# Substitutions in a minibinder against the S4 domain of tyrosine–tRNA ligase

The target is the S4 RNA-binding domain of tyrosine–tRNA ligase from Flavobacterium johnsoniae.

Target sequence: LDIVTVLNEKTGFFKSNGEARRALTANSISVNREKIKEDFVLTANDLINNQFVLLQSGKKNYFVIRVV

Starting binder sequence: SLNLEPYMGNVKAESNEELLEFFIKTADLFAEANKDDPEIMRMKDEIKRDASKVIEKIRKGEGSEEEIEALADKVDAKQKAFVKALAIIQKANQ

All structures and binding effects described here come from computation, not from measurement.

## Gly9Leu + Phe23Val + Asn34Leu + Gln90Asn

The Gly9Leu + Phe23Val + Asn34Leu + Gln90Asn variant is predicted to bind slightly more weakly than the starting design, which remains the running best. Leu9 takes over a backbone hydrogen bond to target Val64 from binder Met8. In the first helix, Val23 loses the phenylalanine's contact with target Tyr62, and in the following loop Leu34 cannot keep the hydrogen bond to target Asn49. Asn90, in the third helix, rearranges the bonds to the target's 44–50 loop. The losses may outweigh the gains, but no single cause is isolated.

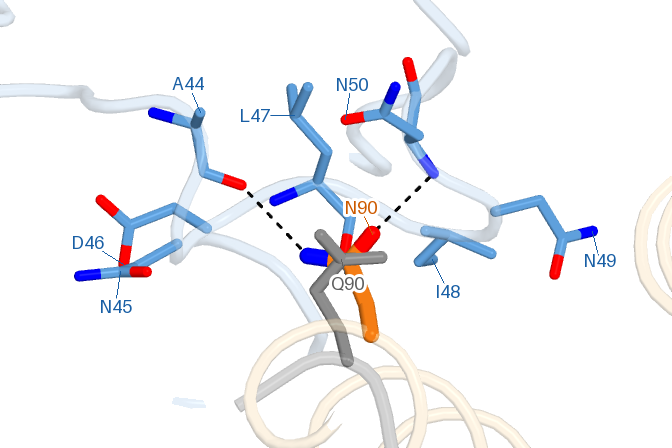
Gln90Asn beside target residues Ala44 to Asn50, with the old side chain gray, the new one orange and the target residues blue. Here and below, any dashes link polar atoms that lie close in one sampled model; a bond that most other predictions lack is treated as absent in the text.

## Glu5Lys + Lys12Ile + Glu32Ala + Gln90Asn

With Glu5Lys + Lys12Ile + Glu32Ala + Gln90Asn, predicted binding is about the same, and the variant is set aside. Lys5, on the binder's first strand, loses the salt bridge to target Arg66 but keeps the backbone hydrogen bond, suggesting that the charge pair is dispensable. Binder positions 12 and 32 have little contact with the target before or after.

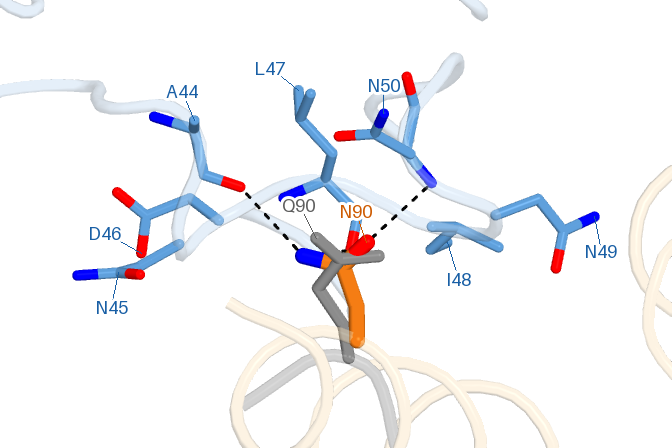
Gln90Asn and the target loop from Ala44 to Asn50.

## Gln90Asn

Gln90Asn alone leaves predicted binding essentially unchanged and is not kept. The glutamine hydrogen-bonds to the backbone of target Ala44, Asn49 and Asn50. The shorter asparagine trades the Asn49 bond for one to target Leu47 and loses side-chain contact with target Asn45 and Asn50. Either amide appears to satisfy this loop's exposed backbone.

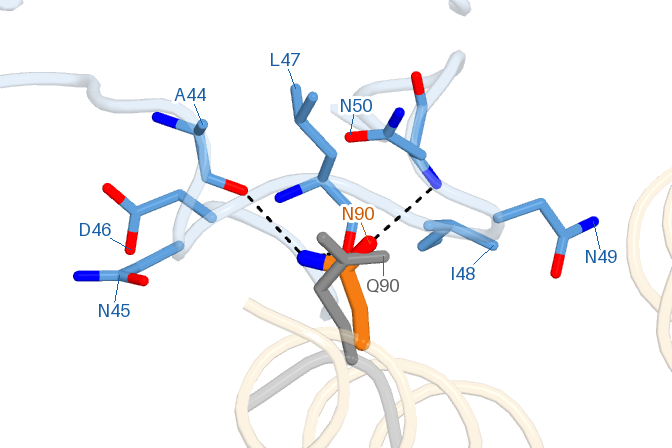
Gln90Asn with target residues including Ala44, Leu47, Asn49 and Asn50.

## Asn10Gln

The Asn10Gln variant is predicted to bind about as tightly as the running best, which stands. On the binder's second strand, Gln10 still rests against target Phe13 and Phe63 and reaches far enough to hydrogen-bond to target Asn61. Losses elsewhere, including the backbone bond from binder Met8 to target Val64, may offset this.

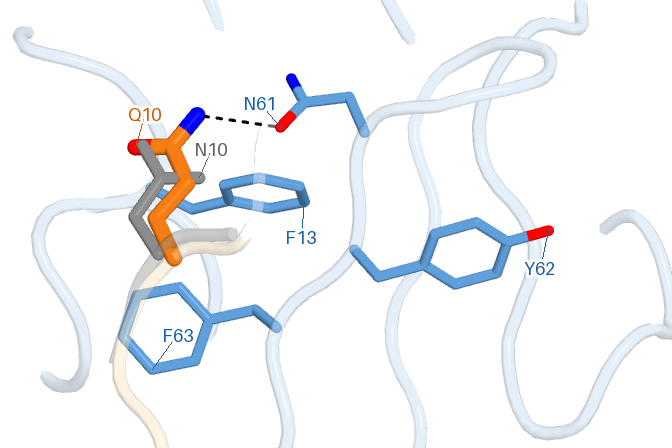
Asn10Gln near target Phe13, Asn61, Tyr62 and Phe63.

## Tyr7Glu + Asn10Trp + Ala13Lys + Lys84Trp

Tyr7Glu + Asn10Trp + Ala13Lys + Lys84Trp makes little difference to predicted binding and is dropped. Glu7 adds a salt bridge to target Arg66, and Trp10 retains the contacts with target Phe13 and Phe63. Lys13 loses the backbone bond to target Lys60, while Trp84 exchanges the salt bridge to target Glu34 for a hydrogen bond to the backbone of target Arg33. These effects may cancel.

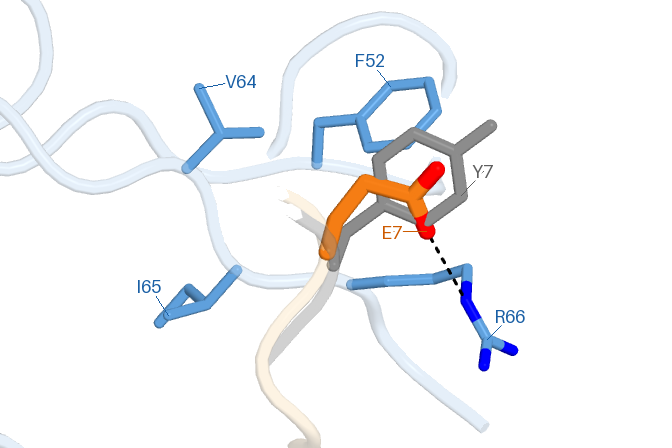
Tyr7Glu beside target Phe52, Val64, Ile65 and Arg66.

## Tyr7Gln

Tyr7Gln has no clear effect on predicted binding, so the starting design stays. In the loop between the binder's strands, Gln7 keeps the backbone bond to target Val64 and the contact with target Phe52. It leaves target Ile65 but hydrogen-bonds to target Arg66. An aromatic ring seems unnecessary here.

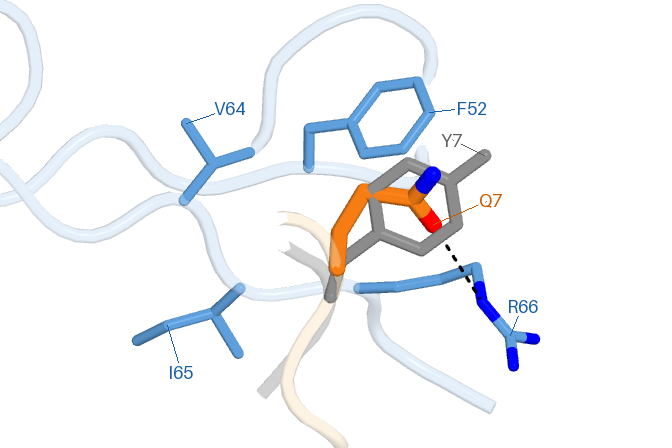
Tyr7Gln with target Phe52, Val64, Ile65 and Arg66.

## Asn10Phe + Glu69Asn + Val83Gln + Lys84His

The Asn10Phe + Glu69Asn + Val83Gln + Lys84His variant is predicted to bind more weakly and is discarded. In the third helix, Asn69 and His84 give up salt bridges to target Lys59 and Glu34, and Gln83 places a polar group against target Leu54. The strand pairing also slips, with binder Phe10 replacing Val11 as the backbone partner of target Tyr62. Any of these could contribute.

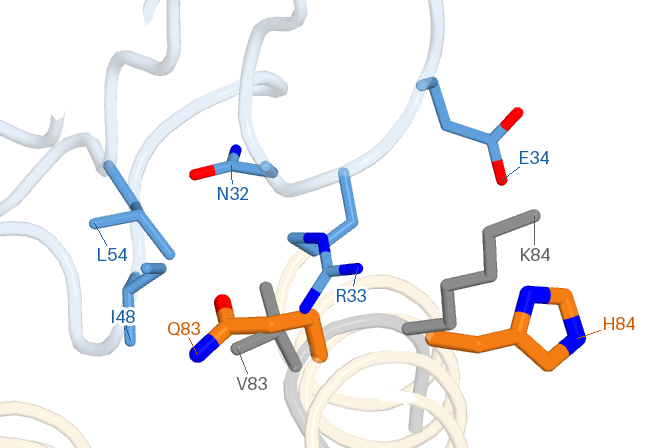
Val83Gln + Lys84His near target Asn32, Arg33, Glu34, Ile48 and Leu54.

## Ala13Trp + Asn34Tyr + Lys84Asn + Lys91Tyr

With Ala13Trp + Asn34Tyr + Lys84Asn + Lys91Tyr, the binder is predicted to bind more weakly, and none of these is kept. Trp13 still touches target Lys60 but no longer pairs with it backbone to backbone, and binder Asn10 leaves target Phe13 and Phe63. Tyr34 loses the hydrogen bond to target Asn49, and Asn84 the salt bridge to target Glu34. A new hydrogen bond from Tyr91 to target Asp46 apparently does not compensate.

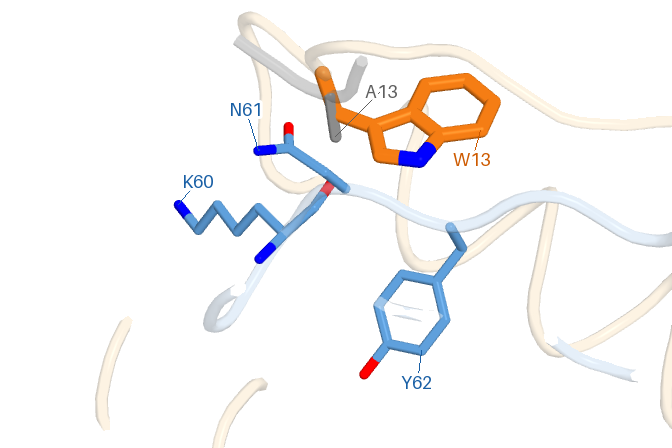
Ala13Trp beside target Lys60, Asn61 and Tyr62.

## Leu19Glu + Leu29Phe + Phe30Met + Asp76Trp

Leu19Glu + Leu29Phe + Phe30Met + Asp76Trp is predicted to bind more weakly and is rejected. Phe30, in the binder's first helix, covers a hydrophobic patch of target Ile48, Phe52, Leu54 and Val64, of which Met30 reaches only Leu54. Trp76 lies against target Arg33 but cannot form the aspartate's salt bridge. These losses plausibly outweigh the new contact of Phe29 with target Val64 and the hydrogen bonds from Glu19 and Trp76 to target Tyr62.

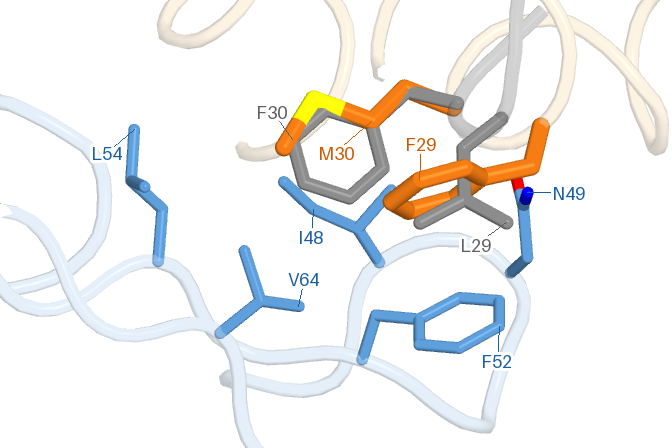
Leu29Phe + Phe30Met against target Ile48, Asn49, Phe52, Leu54 and Val64.

## Val11Gln + Ala13Phe + Glu14Lys + Gln90Asn

Predicted binding stays about level with Val11Gln + Ala13Phe + Glu14Lys + Gln90Asn, which is not carried forward. Gln11 and Phe13 keep their backbone bonds and add contact with target Tyr62, Lys14 stays off the target, and Asn90 engages the target loop as before. The added contact brings no evident net benefit.

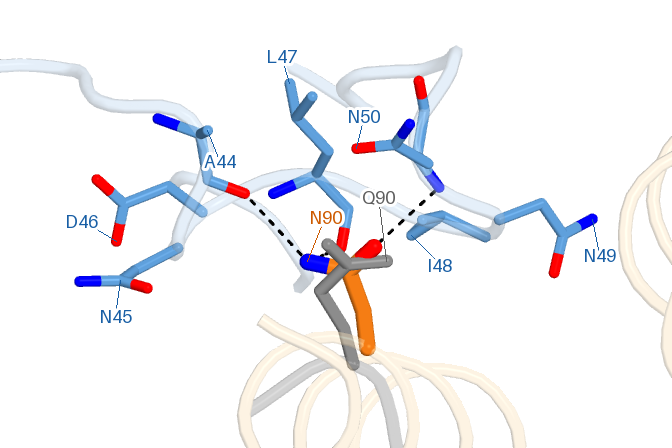
Gln90Asn alongside target residues Ala44 to Asn50.

## Asn10Gln + Asp45Asn + Ala87Val + Gln90Asn

The Asn10Gln + Asp45Asn + Ala87Val + Gln90Asn variant is predicted to bind more tightly and becomes the running best. In the third helix, Val87 reaches target Asn32, whereas the alanine makes no steady contact, and nearby binder Val83 shifts from target Leu54 to Ile48. Gln10 and Asn90 repeat their earlier contacts, and binder position 45, in the second helix, stays off the interface. Because Asn10Gln and Gln90Asn are each neutral alone, extra packing by Val87 is a plausible explanation, but no variant isolates it.

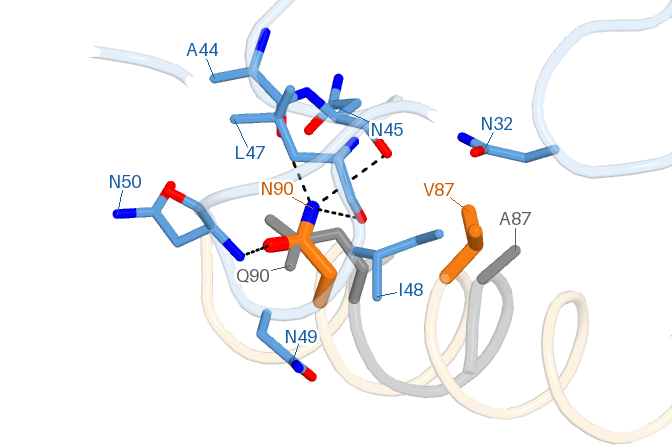
Ala87Val + Gln90Asn with target residues including Asn32, Ala44, Leu47, Ile48 and Asn50.

## Tyr7Gln

On the new running best, Tyr7Gln gives a design predicted to bind slightly more tightly, and it is kept. Gln7 holds on to target Phe52 and Val64 and replaces the ring's packing against target Ile65 and Arg66 with a hydrogen bond to Arg66. That bond also forms in the earlier, neutral Tyr7Gln variant, so it does not by itself explain the small gain.

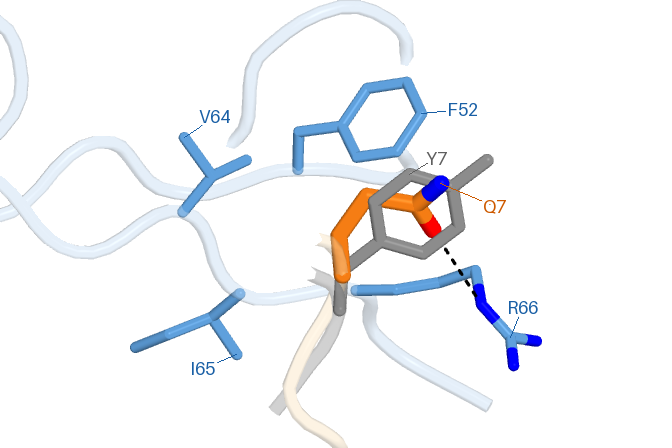
Tyr7Gln next to target Phe52, Val64, Ile65 and Arg66.

## Asn34Ser

The Asn34Ser variant is predicted to bind more tightly and takes over as the running best. Binder Asn34 hydrogen-bonds to target Asn49 in the starting design but by this stage only grazes it. Serine restores the bond, perhaps because its short hydroxyl side chain suits the spacing. Consistent with this, leucine and tyrosine here make no such bond and occur in combinations predicted to bind more weakly.

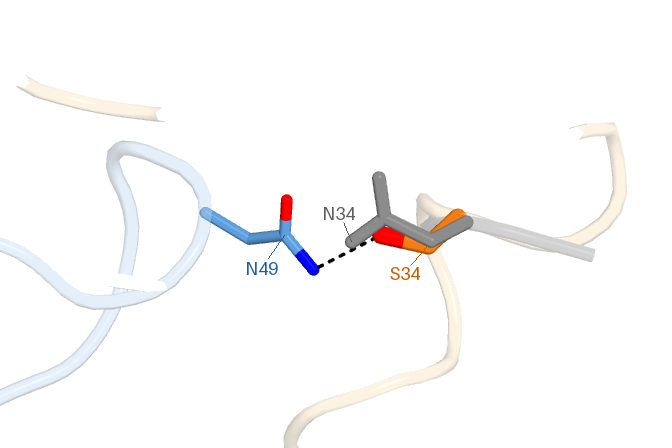
Asn34Ser beside target Asn49.

## Val11Gln

Val11Gln leaves predicted binding about the same and is not adopted. Gln11 keeps the backbone bond to target Tyr62 and adds packing against it. This strand position probably contributes mainly through its backbone.

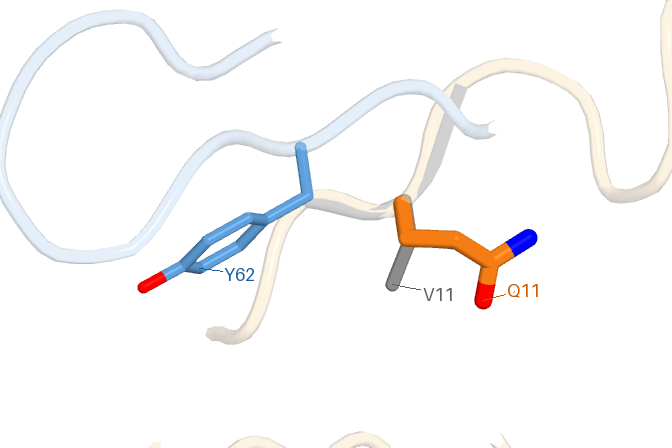
Val11Gln beside target Tyr62.

## Gln7Tyr + Gln10Asn + Val87Gln + Asn90Gln

With Gln7Tyr + Gln10Asn + Val87Gln + Asn90Gln, the design is predicted to bind more weakly, and the running best stands. Binder positions 7, 10 and 90 revert to their starting residues, and Asn10 loses its hold on target Phe13 and Asn61. Gln87 still touches target Asn32 and adds hydrogen bonds to it and to the backbone of target Leu47. Burying this amide may cost more than those bonds return, but the reversions could equally be responsible.

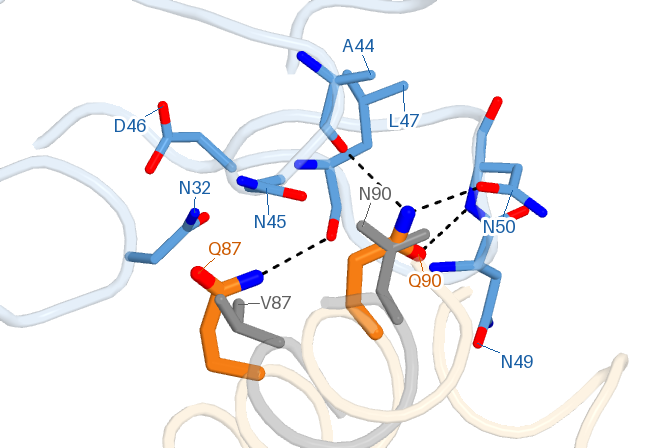
Val87Gln + Asn90Gln with target residues including Asn32, Ala44, Asn45, Leu47 and Asn50.

## Val83Ile

The Val83Ile variant is predicted to bind about equally well and is not retained. Ile83 keeps the valine's contacts with target Asn32, Arg33 and Ile48 and extends to target Leu54. The site seems to tolerate the extra carbon without rewarding it.

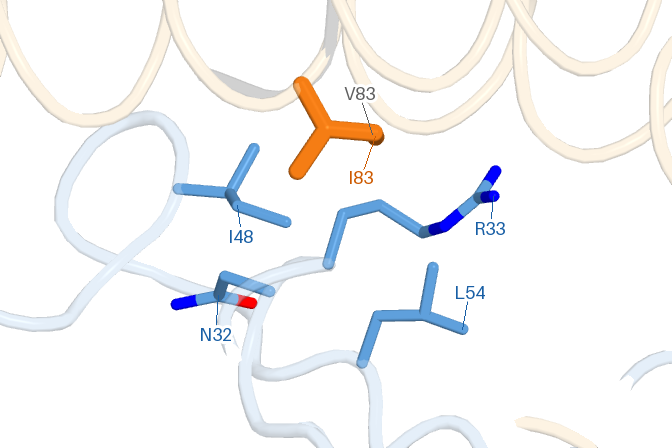
Val83Ile among target Asn32, Arg33, Ile48 and Leu54.

## Ala13Phe

The Ala13Phe variant is predicted to bind more weakly and is dropped. In the loop after the second strand, Phe13 keeps the backbone bond to target Lys60 and adds packing against target Lys60 and Tyr62, so the contacts do not explain the result. The same substitution occurs in an earlier neutral combination, suggesting that its cost depends on context.

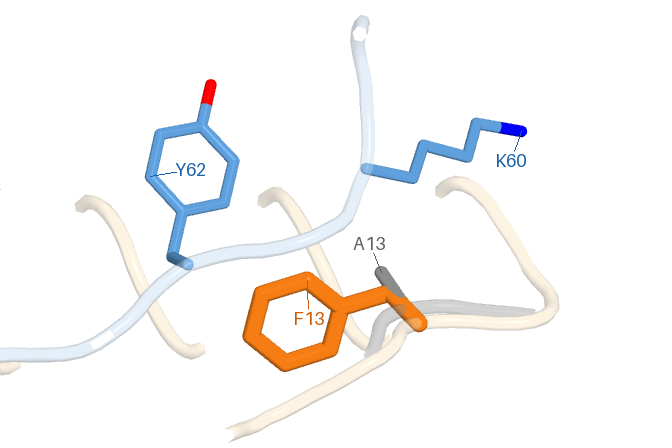
Ala13Phe beside target Lys60 and Tyr62.

## Tyr7Gln + Asn10Gln + Asn34Ser + Asp45Asn + Ala87Val + Gln90Asn

The overall best design carries these six substitutions. It is predicted to bind far more tightly than the starting design, and its interface is modelled with confidence.

Final binder sequence: SLNLEPQMGQVKAESNEELLEFFIKTADLFAEASKDDPEIMRMKNEIKRDASKVIEKIRKGEGSEEEIEALADKVDAKQKAFVKALVIINKANQ

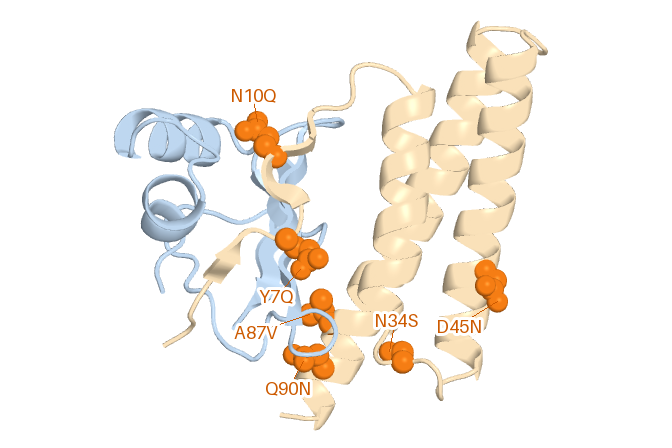
The final complex, with the target pale blue, the binder pale orange and the side chains that differ from the start as orange spheres.

The predictions favor a binder whose backbone pairs with the target's C-terminal stretch, with binder positions 3, 5, 7, 11 and 13 bonding to target Val68, Arg66, Val64, Tyr62 and Lys60. Side chains along this segment are fairly tolerant. Glutamine fits at position 10 and has a slight, context-dependent edge at 7, although its bond to target Arg66 is absent from the final model. Alanine is the safest choice at 13.

They also favor hydrophobic cover for target Ile48, Phe52, Leu54 and Val64, supplied by binder Phe22, Leu29, Phe30, Leu86 and a valine or isoleucine at 83, with Val87 nearby against target Asn32. Around this patch, the favored design places serine at 34 for target Asn49, an amide at 90 for the backbone of the target's 44–50 loop, an acid at 76 for target Arg33 and lysine at 84 for target Glu34.

The predictions argue against phenylalanine at binder position 13 in the final design. Less firmly, because the evidence comes from combined substitutions, they disfavor shifting the strand pairing, removing the ring at 30 or the acid at 76, bulky residues at 34, and glutamine at 83 or 87. Added contacts alone do not reliably tighten predicted binding.